# Designing a minibinder against a Phytophthora DUF676 protein

A surface that combines an exposed β-strand with neighboring helices poses two chemical problems. The strand's backbone needs hydrogen-bond partners, while the side chains around it need neighbors of matching size and polarity. Our example is a DUF676 domain-containing protein from Phytophthora parasitica, paired with a 77-residue minibinder.

Target sequence: MCFGACLELAEFLRSQKPHTTDEAVNFVTHGYGALVLREAFRSVDWNYTKSKIVMLAPPNRGIRYHKSMKKHVGMAGYGGVAAEELATLSTEELDKRLGKLPRRCYPLVLAGNLCLNPFNQHNYPNDGLVMVEETGIPGEFRQQIIGAPHYLLPSHPKAIGLTQSFLGA

Starting binder: MSDDEFLEEEFKELKELFKKNKALELELKQLEGGGYIVTIRFEDPDGKTKDIKLNSESPNKFKRKEWFKLVKGLIKQ

Folding the sequences together gives this model.
Amino acid sequence: MCFGACLELAEFLRSQKPHTTDEAVNFVTHGYGALVLREAFRSVDWNYTKSKIVMLAPPNRGIRYHKSMKKHVGMAGYGGVAAEELATLSTEELDKRLGKLPRRCYPLVLAGNLCLNPFNQHNYPNDGLVMVEETGIPGEFRQQIIGAPHYLLPSHPKAIGLTQSFLGA
Amino acid sequence: MSDDEFLEEEFKELKELFKKNKALELELKQLEGGGYIVTIRFEDPDGKTKDIKLNSESPNKFKRKEWFKLVKGLIKQ
Repeated sequence: MCFGACLELAEFLRSQKPHTTDEAVNFVTHGYGALVLREAFRSVDWNYTKSKIVMLAPPNRGIRYHKSMKKHVGMAGYGGVAAEELATLSTEELDKRLGKLPRRCYPLVLAGNLCLNPFNQHNYPNDGLVMVEETGIPGEFRQQIIGAPHYLLPSHPKAIGLTQSFLGA
Repeated sequence: MSDDEFLEEEFKELKELFKKNKALELELKQLEGGGYIVTIRFEDPDGKTKDIKLNSESPNKFKRKEWFKLVKGLIKQ
């Protein structure tokens, strides 16, 4: 069960009802933050506003590296026990639990492919923690690959520029 | 400086950047389970309100620094 962040985000989203259906509410997530958002959407009726969602290095299909190093999950740099538990689920379990994004949500996935982690070199391409192939979500999505490791992806100039362009268009 | 104090200083910097760039509202919510929600509210040329809500997987100072670079970039747009 995903506690804390997922429940707080769901409650926060319920409190953020737009004044009109024409108001846009967009999202940017990093890492397991994408799973937290998808879980929150399971308990919030988010279908009356257009939302562009930029997902930076999202482990949407789970993390193969995480599964092979179960006892070292916290050492892989993910915080929050509940959110890390989501990343350990199989792709099939994640799809069943998290479902598709709400109808008016439009995802852009930014995946990192620079692995500086010597313990994850054989799961190519990856950002040290998340494989490019692990970032996909159910349904249609756009993807861009950026030469950055996981924790430097949000600050990479190309990631910032693509995020600005996608959310501003 | 504790993580809480450092976060307040970073958020103060974001508020100053916010004022310079015609954003309508900047809100920071720290999640008990870890991570942050930053809401940046804009008014587009049509007068309609846009929100950008950003959340991060990690509360620690090092990872938060890289995340806030993205937040600053979005405020400047």

Nothing here is measured: every structure and outcome is a computational prediction.

The binder's third strand pairs with the target backbone from A24 to H30. Its first two strands face the target helix carrying E8 and F12, and its second helix lies along the target surface from Y151 to Q164. Mutations always refer to the binder, and each candidate is compared with the current lead, initially the starting design.

## E57N, G73Q and L74Y

As far as predicted binding goes, E57N with G73Q and L74Y is strongly detrimental. In the lead, the binder's loop residue E57 hydrogen-bonds to target H150 and the Y32 backbone, while its helix residues G73 and L74 sit against target Q164. Shortening the first and enlarging the others may disturb both patches, but the candidate has no reliable pose to inspect.

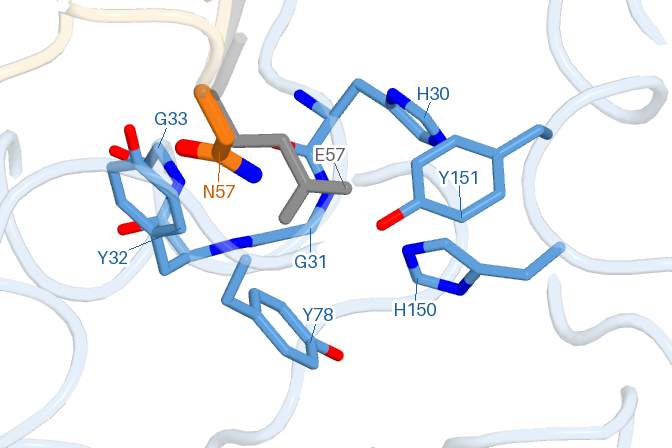
E57N overlaid on the earlier pose near target Y32 and H150, with the old side chain gray, the new one orange and target residues blue. Here and below, any dashes link polar atoms that lie close in one sampled model; some don't hold up in repeat predictions, and the text doesn't count them.

## L54Y and E66P

Relative to the current lead, L54Y with E66P makes a far poorer predicted binder, again without a dependable pose. Tyrosine may crowd target V28, which the binder's strand residue L54 touches. Proline cannot reproduce E66's side-chain hydrogen bond to target S155 and tends to distort helices.

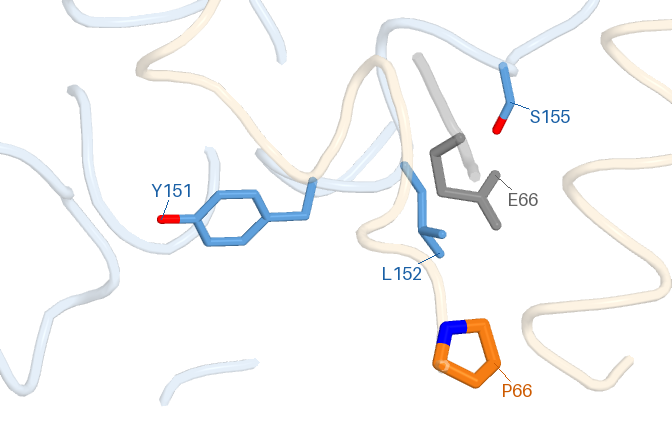
E66P overlaid on the earlier pose beside target Y151, L152 and S155.

## E32K and K53I

Binding-wise, the E32K and K53I variant is predicted to be improved. On the binder's first strand, lysine removes a like-charge pairing with target E8 and packs against that residue. On the third, I53 gives up a hydrogen bond to target Q16 but still touches F12, V25 and F27. A β-branched hydrocarbon plausibly suits this greasy patch, though either mutation could drive the gain. Both carry forward.

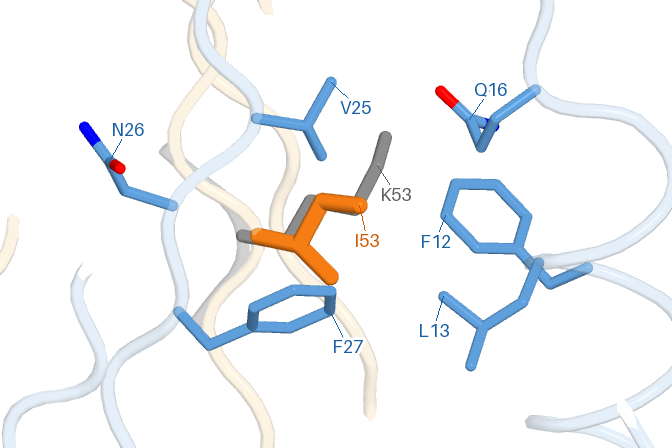
K53I among target F12, Q16, V25 and F27.

## N55V and E66N

The computed verdict on N55V with E66N is an improvement. In the binder's pairing strand, V55 trades a hydrogen bond to the target G33 backbone for packing on L9 and G33, and pairs with H30 as well as V28. Valine's preference for strands may help. The binder's N66 keeps the bond to target S155 and adds one to the Y151 backbone. This becomes the lead.

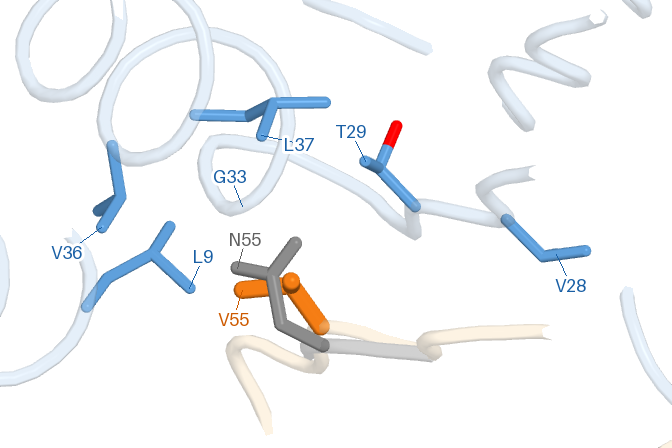
N55V near target L9, V28 and G33.

## D51F, E57A and L74W

Introduced into the current lead, D51F, E57A and L74W produce a predicted loss in binding. The aromatics reach further, binder F51 to target Q16 and E23, and binder W74 to target L167 and A169. However, alanine forfeits the hydrogen bonds to target Y32 and H150, and binder K48 loses its salt bridge to target D22. These losses may outweigh the added packing.

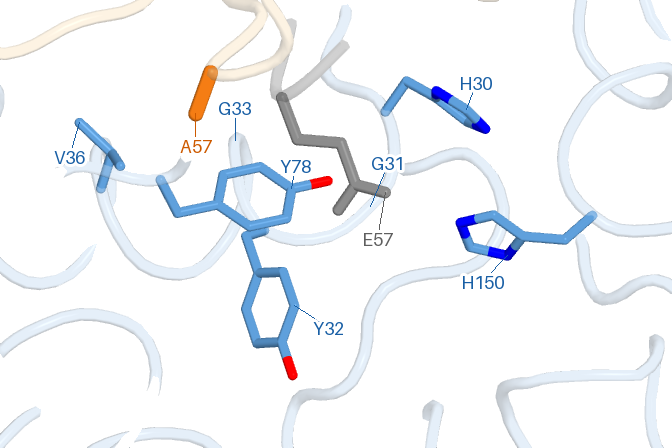
E57A near target Y32, Y78 and H150.

## L54V, L70K and L74R

With L54V, L70K and L74R in place, predicted binding is much weaker, and no clear pose emerges. The binder's L70 normally nestles among target L56, P154, I160 and T163, where burying a charge is probably costly. The other mutations also remove leucines from the interface, so the blame may be shared.

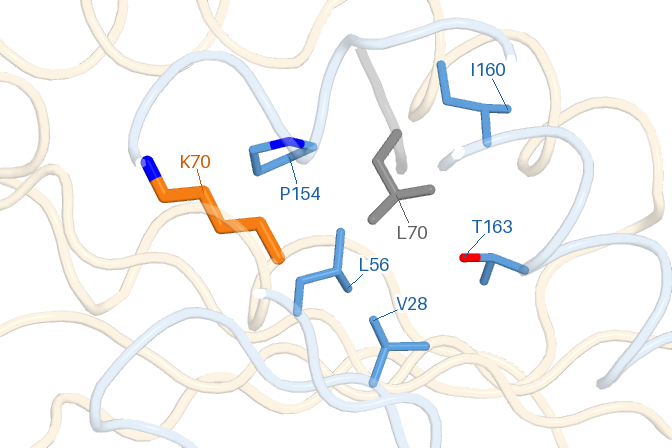
L70K overlaid on the earlier pose among target L56, P154, I160 and T163.

## I53L and L74V

For modelled binding, I53L with L74V is detrimental. Binder L53 keeps its backbone pairing but loses target V25, while the shorter V74 only grazes target T163 and no longer packs on Q164. Even conservative swaps can loosen a fit.

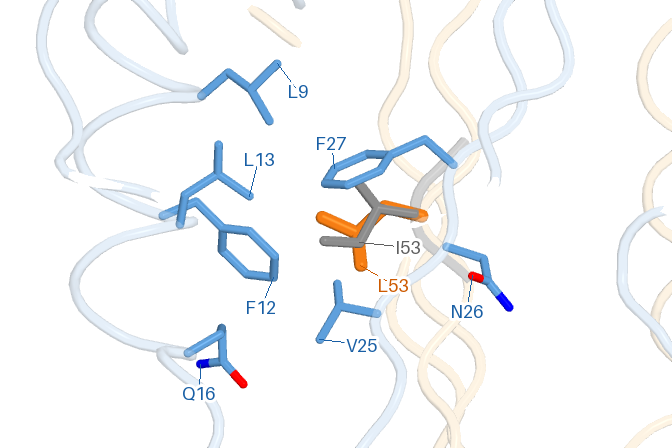
I53L beside target F12, V25 and F27.

## K48R and L70D

K48R with L70D is expected to make a far poorer binder than the current lead, and yields no trustworthy pose. Arginine could in principle keep the salt bridge to target D22. The likelier culprit is aspartate, which puts a charge into the largely nonpolar pocket around target I160.

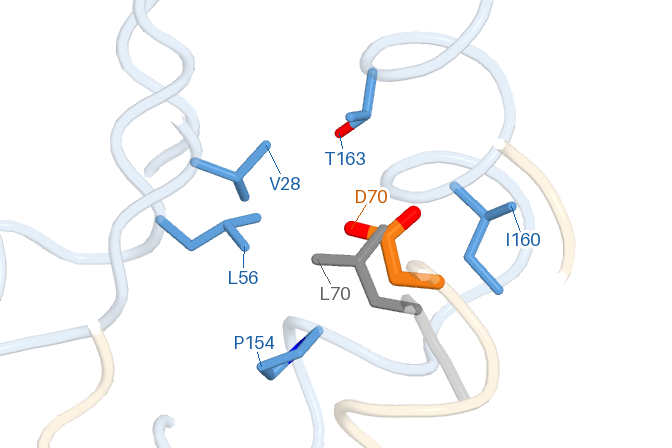
L70D near target L56, P154, I160 and T163.

## I37P and L70H

In predicted binding, the I37P and L70H variant is impaired. Proline on the binder's second strand keeps target F12 but loses L9, and lacks the amide hydrogen used in sheet pairing. Binder H70 stays in the pocket, hydrogen-bonding to target T163 and the P154 backbone. Those bonds may not repay the cost of burying a polar ring.

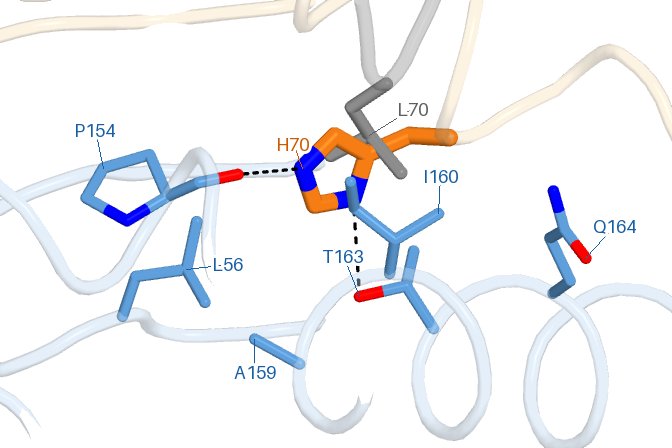
L70H near target P154, I160 and T163, with the old binder overlaid on the new pose.

## E27A and Q77N

E27A with Q77N amounts to a neutral change in the prediction. The binder's E27 only brushes target F12, so alanine has little to lose, and its terminal N77 settles against target Q164. Both positions appear peripheral, and the lead stands.

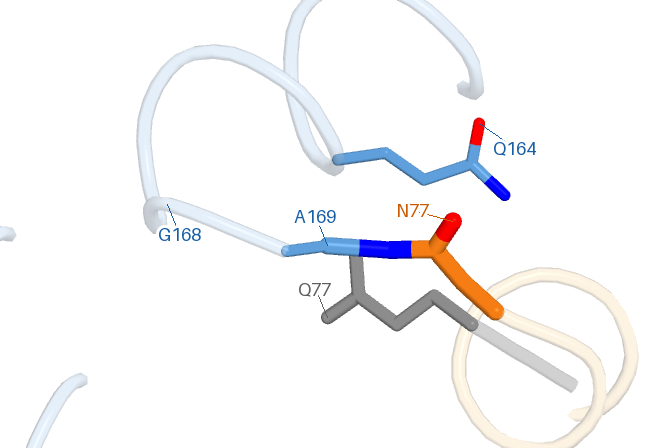
Q77N near target Q164, G168 and A169.

## G35F and D51T

Added to the current lead, G35F and D51T produce a computed gain in binding. On the binder's second strand, glycine scarcely reaches the target, whereas F35 packs on target A5, Y32, G33, V36 and A83. Binder T51 preserves the pairing with target A24 and N26, using a side chain well suited to strands. Filling empty space with the ring is an appealing explanation, although the mutations are not tested apart. Both are kept.

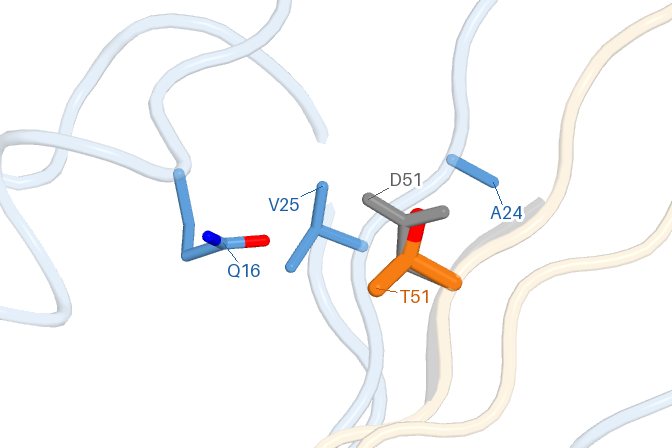
D51T beside target Q16, A24 and V25.

## P59N and W67F

With P59N and W67F in place, predicted binding is about the same as for the current lead. The binder's loop position 59 shifts from target Y151 to Y78. In its helix, the smaller F67 loses target T29 but keeps V28, H30 and P154, while nearby F62 gains target Y151 and L152. The exchanges seem to balance, and neither mutation is adopted at this point.

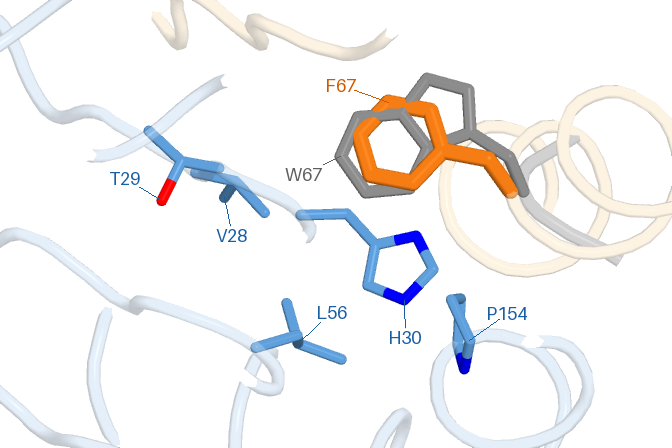
W67F near target V28, T29, H30 and P154.

## K50Q, P59N and W67F

As far as predicted binding goes, K50Q with P59N and W67F is beneficial. Only K50Q separates this candidate from the previous one, yet binder position 50 merely skims target A24 with either side chain, so its contacts do not explain the gain. Elsewhere, binder E57 regains a hydrogen bond to the target Y32 backbone, F67 rests on target H30 and P154, and N59 has no lasting contact. All three mutations enter the lead.

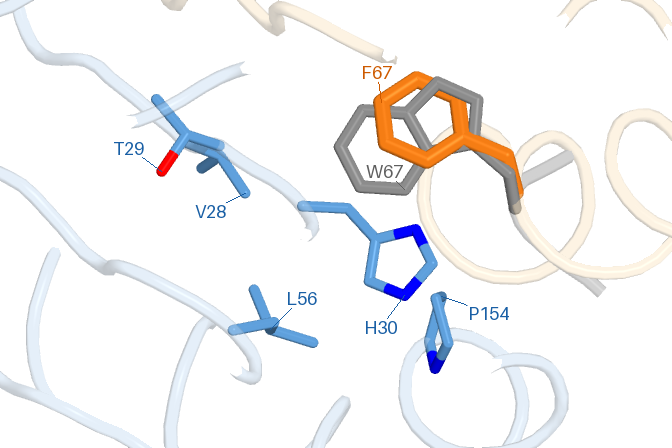
W67F, here accompanying K50Q and P59N, beside target H30 and P154.

## N66M, G73H and L74Y

Relative to the current lead, N66M, G73H and L74Y make a poorer predicted binder. The larger side chains reach target Y151, I160 and L167, respectively. However, methionine gives up the hydrogen bond to target S155, and binder L70 loses target L56. The extra bulk may unseat the helix.

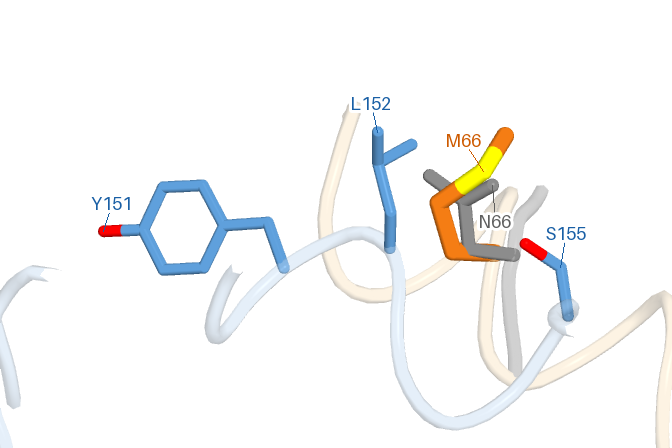
N66M beside target Y151, L152 and S155.

## T49L and L74M

Binding-wise, the T49L and L74M variant is modelled as impaired. Binder L49 keeps its backbone bond to target A24 and adds packing on E23, while M74 touches target T163 and Q164 just as leucine does. The contacts offer no clear explanation.

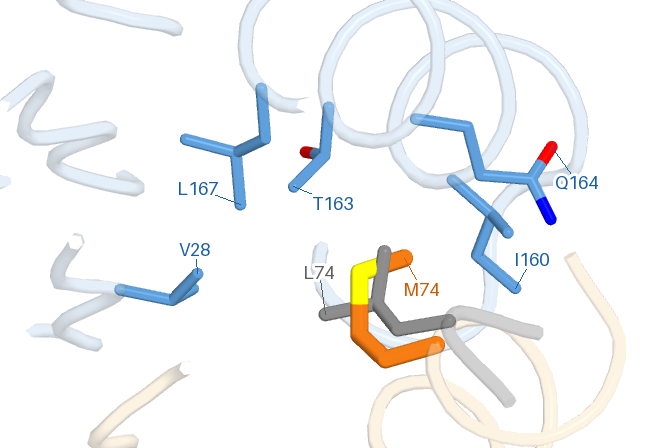
L74M near target T163, Q164 and L167.

## N66G and K76I

The predicted result of N66G with K76I is a setback. Binder position 76 makes no stable target contact either way. Glycine loses the hydrogen bond to target S155 and may loosen the binder's helix, where F62 and F67 lose target L152 and P154, respectively.

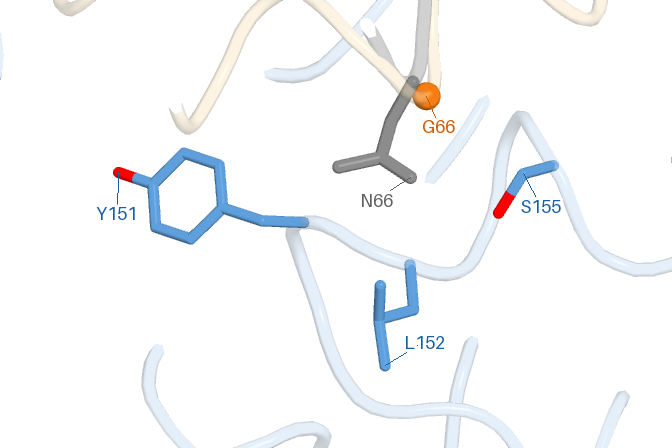
N66G beside target Y151, L152 and S155.

## The final design

The best design carries E32K, G35F, K50Q, D51T, K53I, N55V, P59N, E66N and W67F. It has a confidently modelled interface and is predicted to bind far better than the start.

Final binder: MSDDEFLEEEFKELKELFKKNKALELELKQLKGGFYIVTIRFEDPDGKTQTIILVSESNNKFKRKNFFKLVKGLIKQ

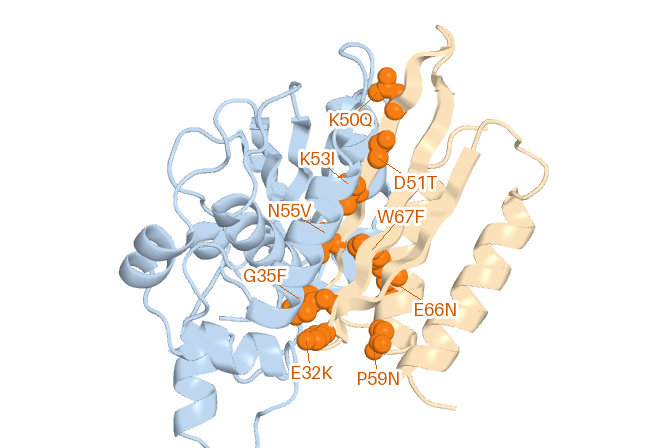
The final complex, with the target pale blue, the binder pale orange and side chains that differ from the start shown as orange spheres.

## What this target asks of a binder

The predictions favor a binder strand paired with target A24 to H30, carrying β-branched residues at 51, 53 and 55, with the last two nonpolar. They also favor lysine at binder position 32 beside target E8, phenylalanine at 35 against target A5 and V36, and the original I37 against target L9 and F12.

In the binder's loop and second helix, the favored arrangement has E57 hydrogen-bonding to the target Y32 backbone, a short polar residue at 66 for target S155, an aromatic at 67, and leucines at 70 and 74.

The predictions argue against charged or polar groups at 70, proline in the interface strands or helix, and extra bulk at 73 and 74. Because mutations always come in groups, these preferences are inferences, and added contacts alone do not guarantee better predicted binding.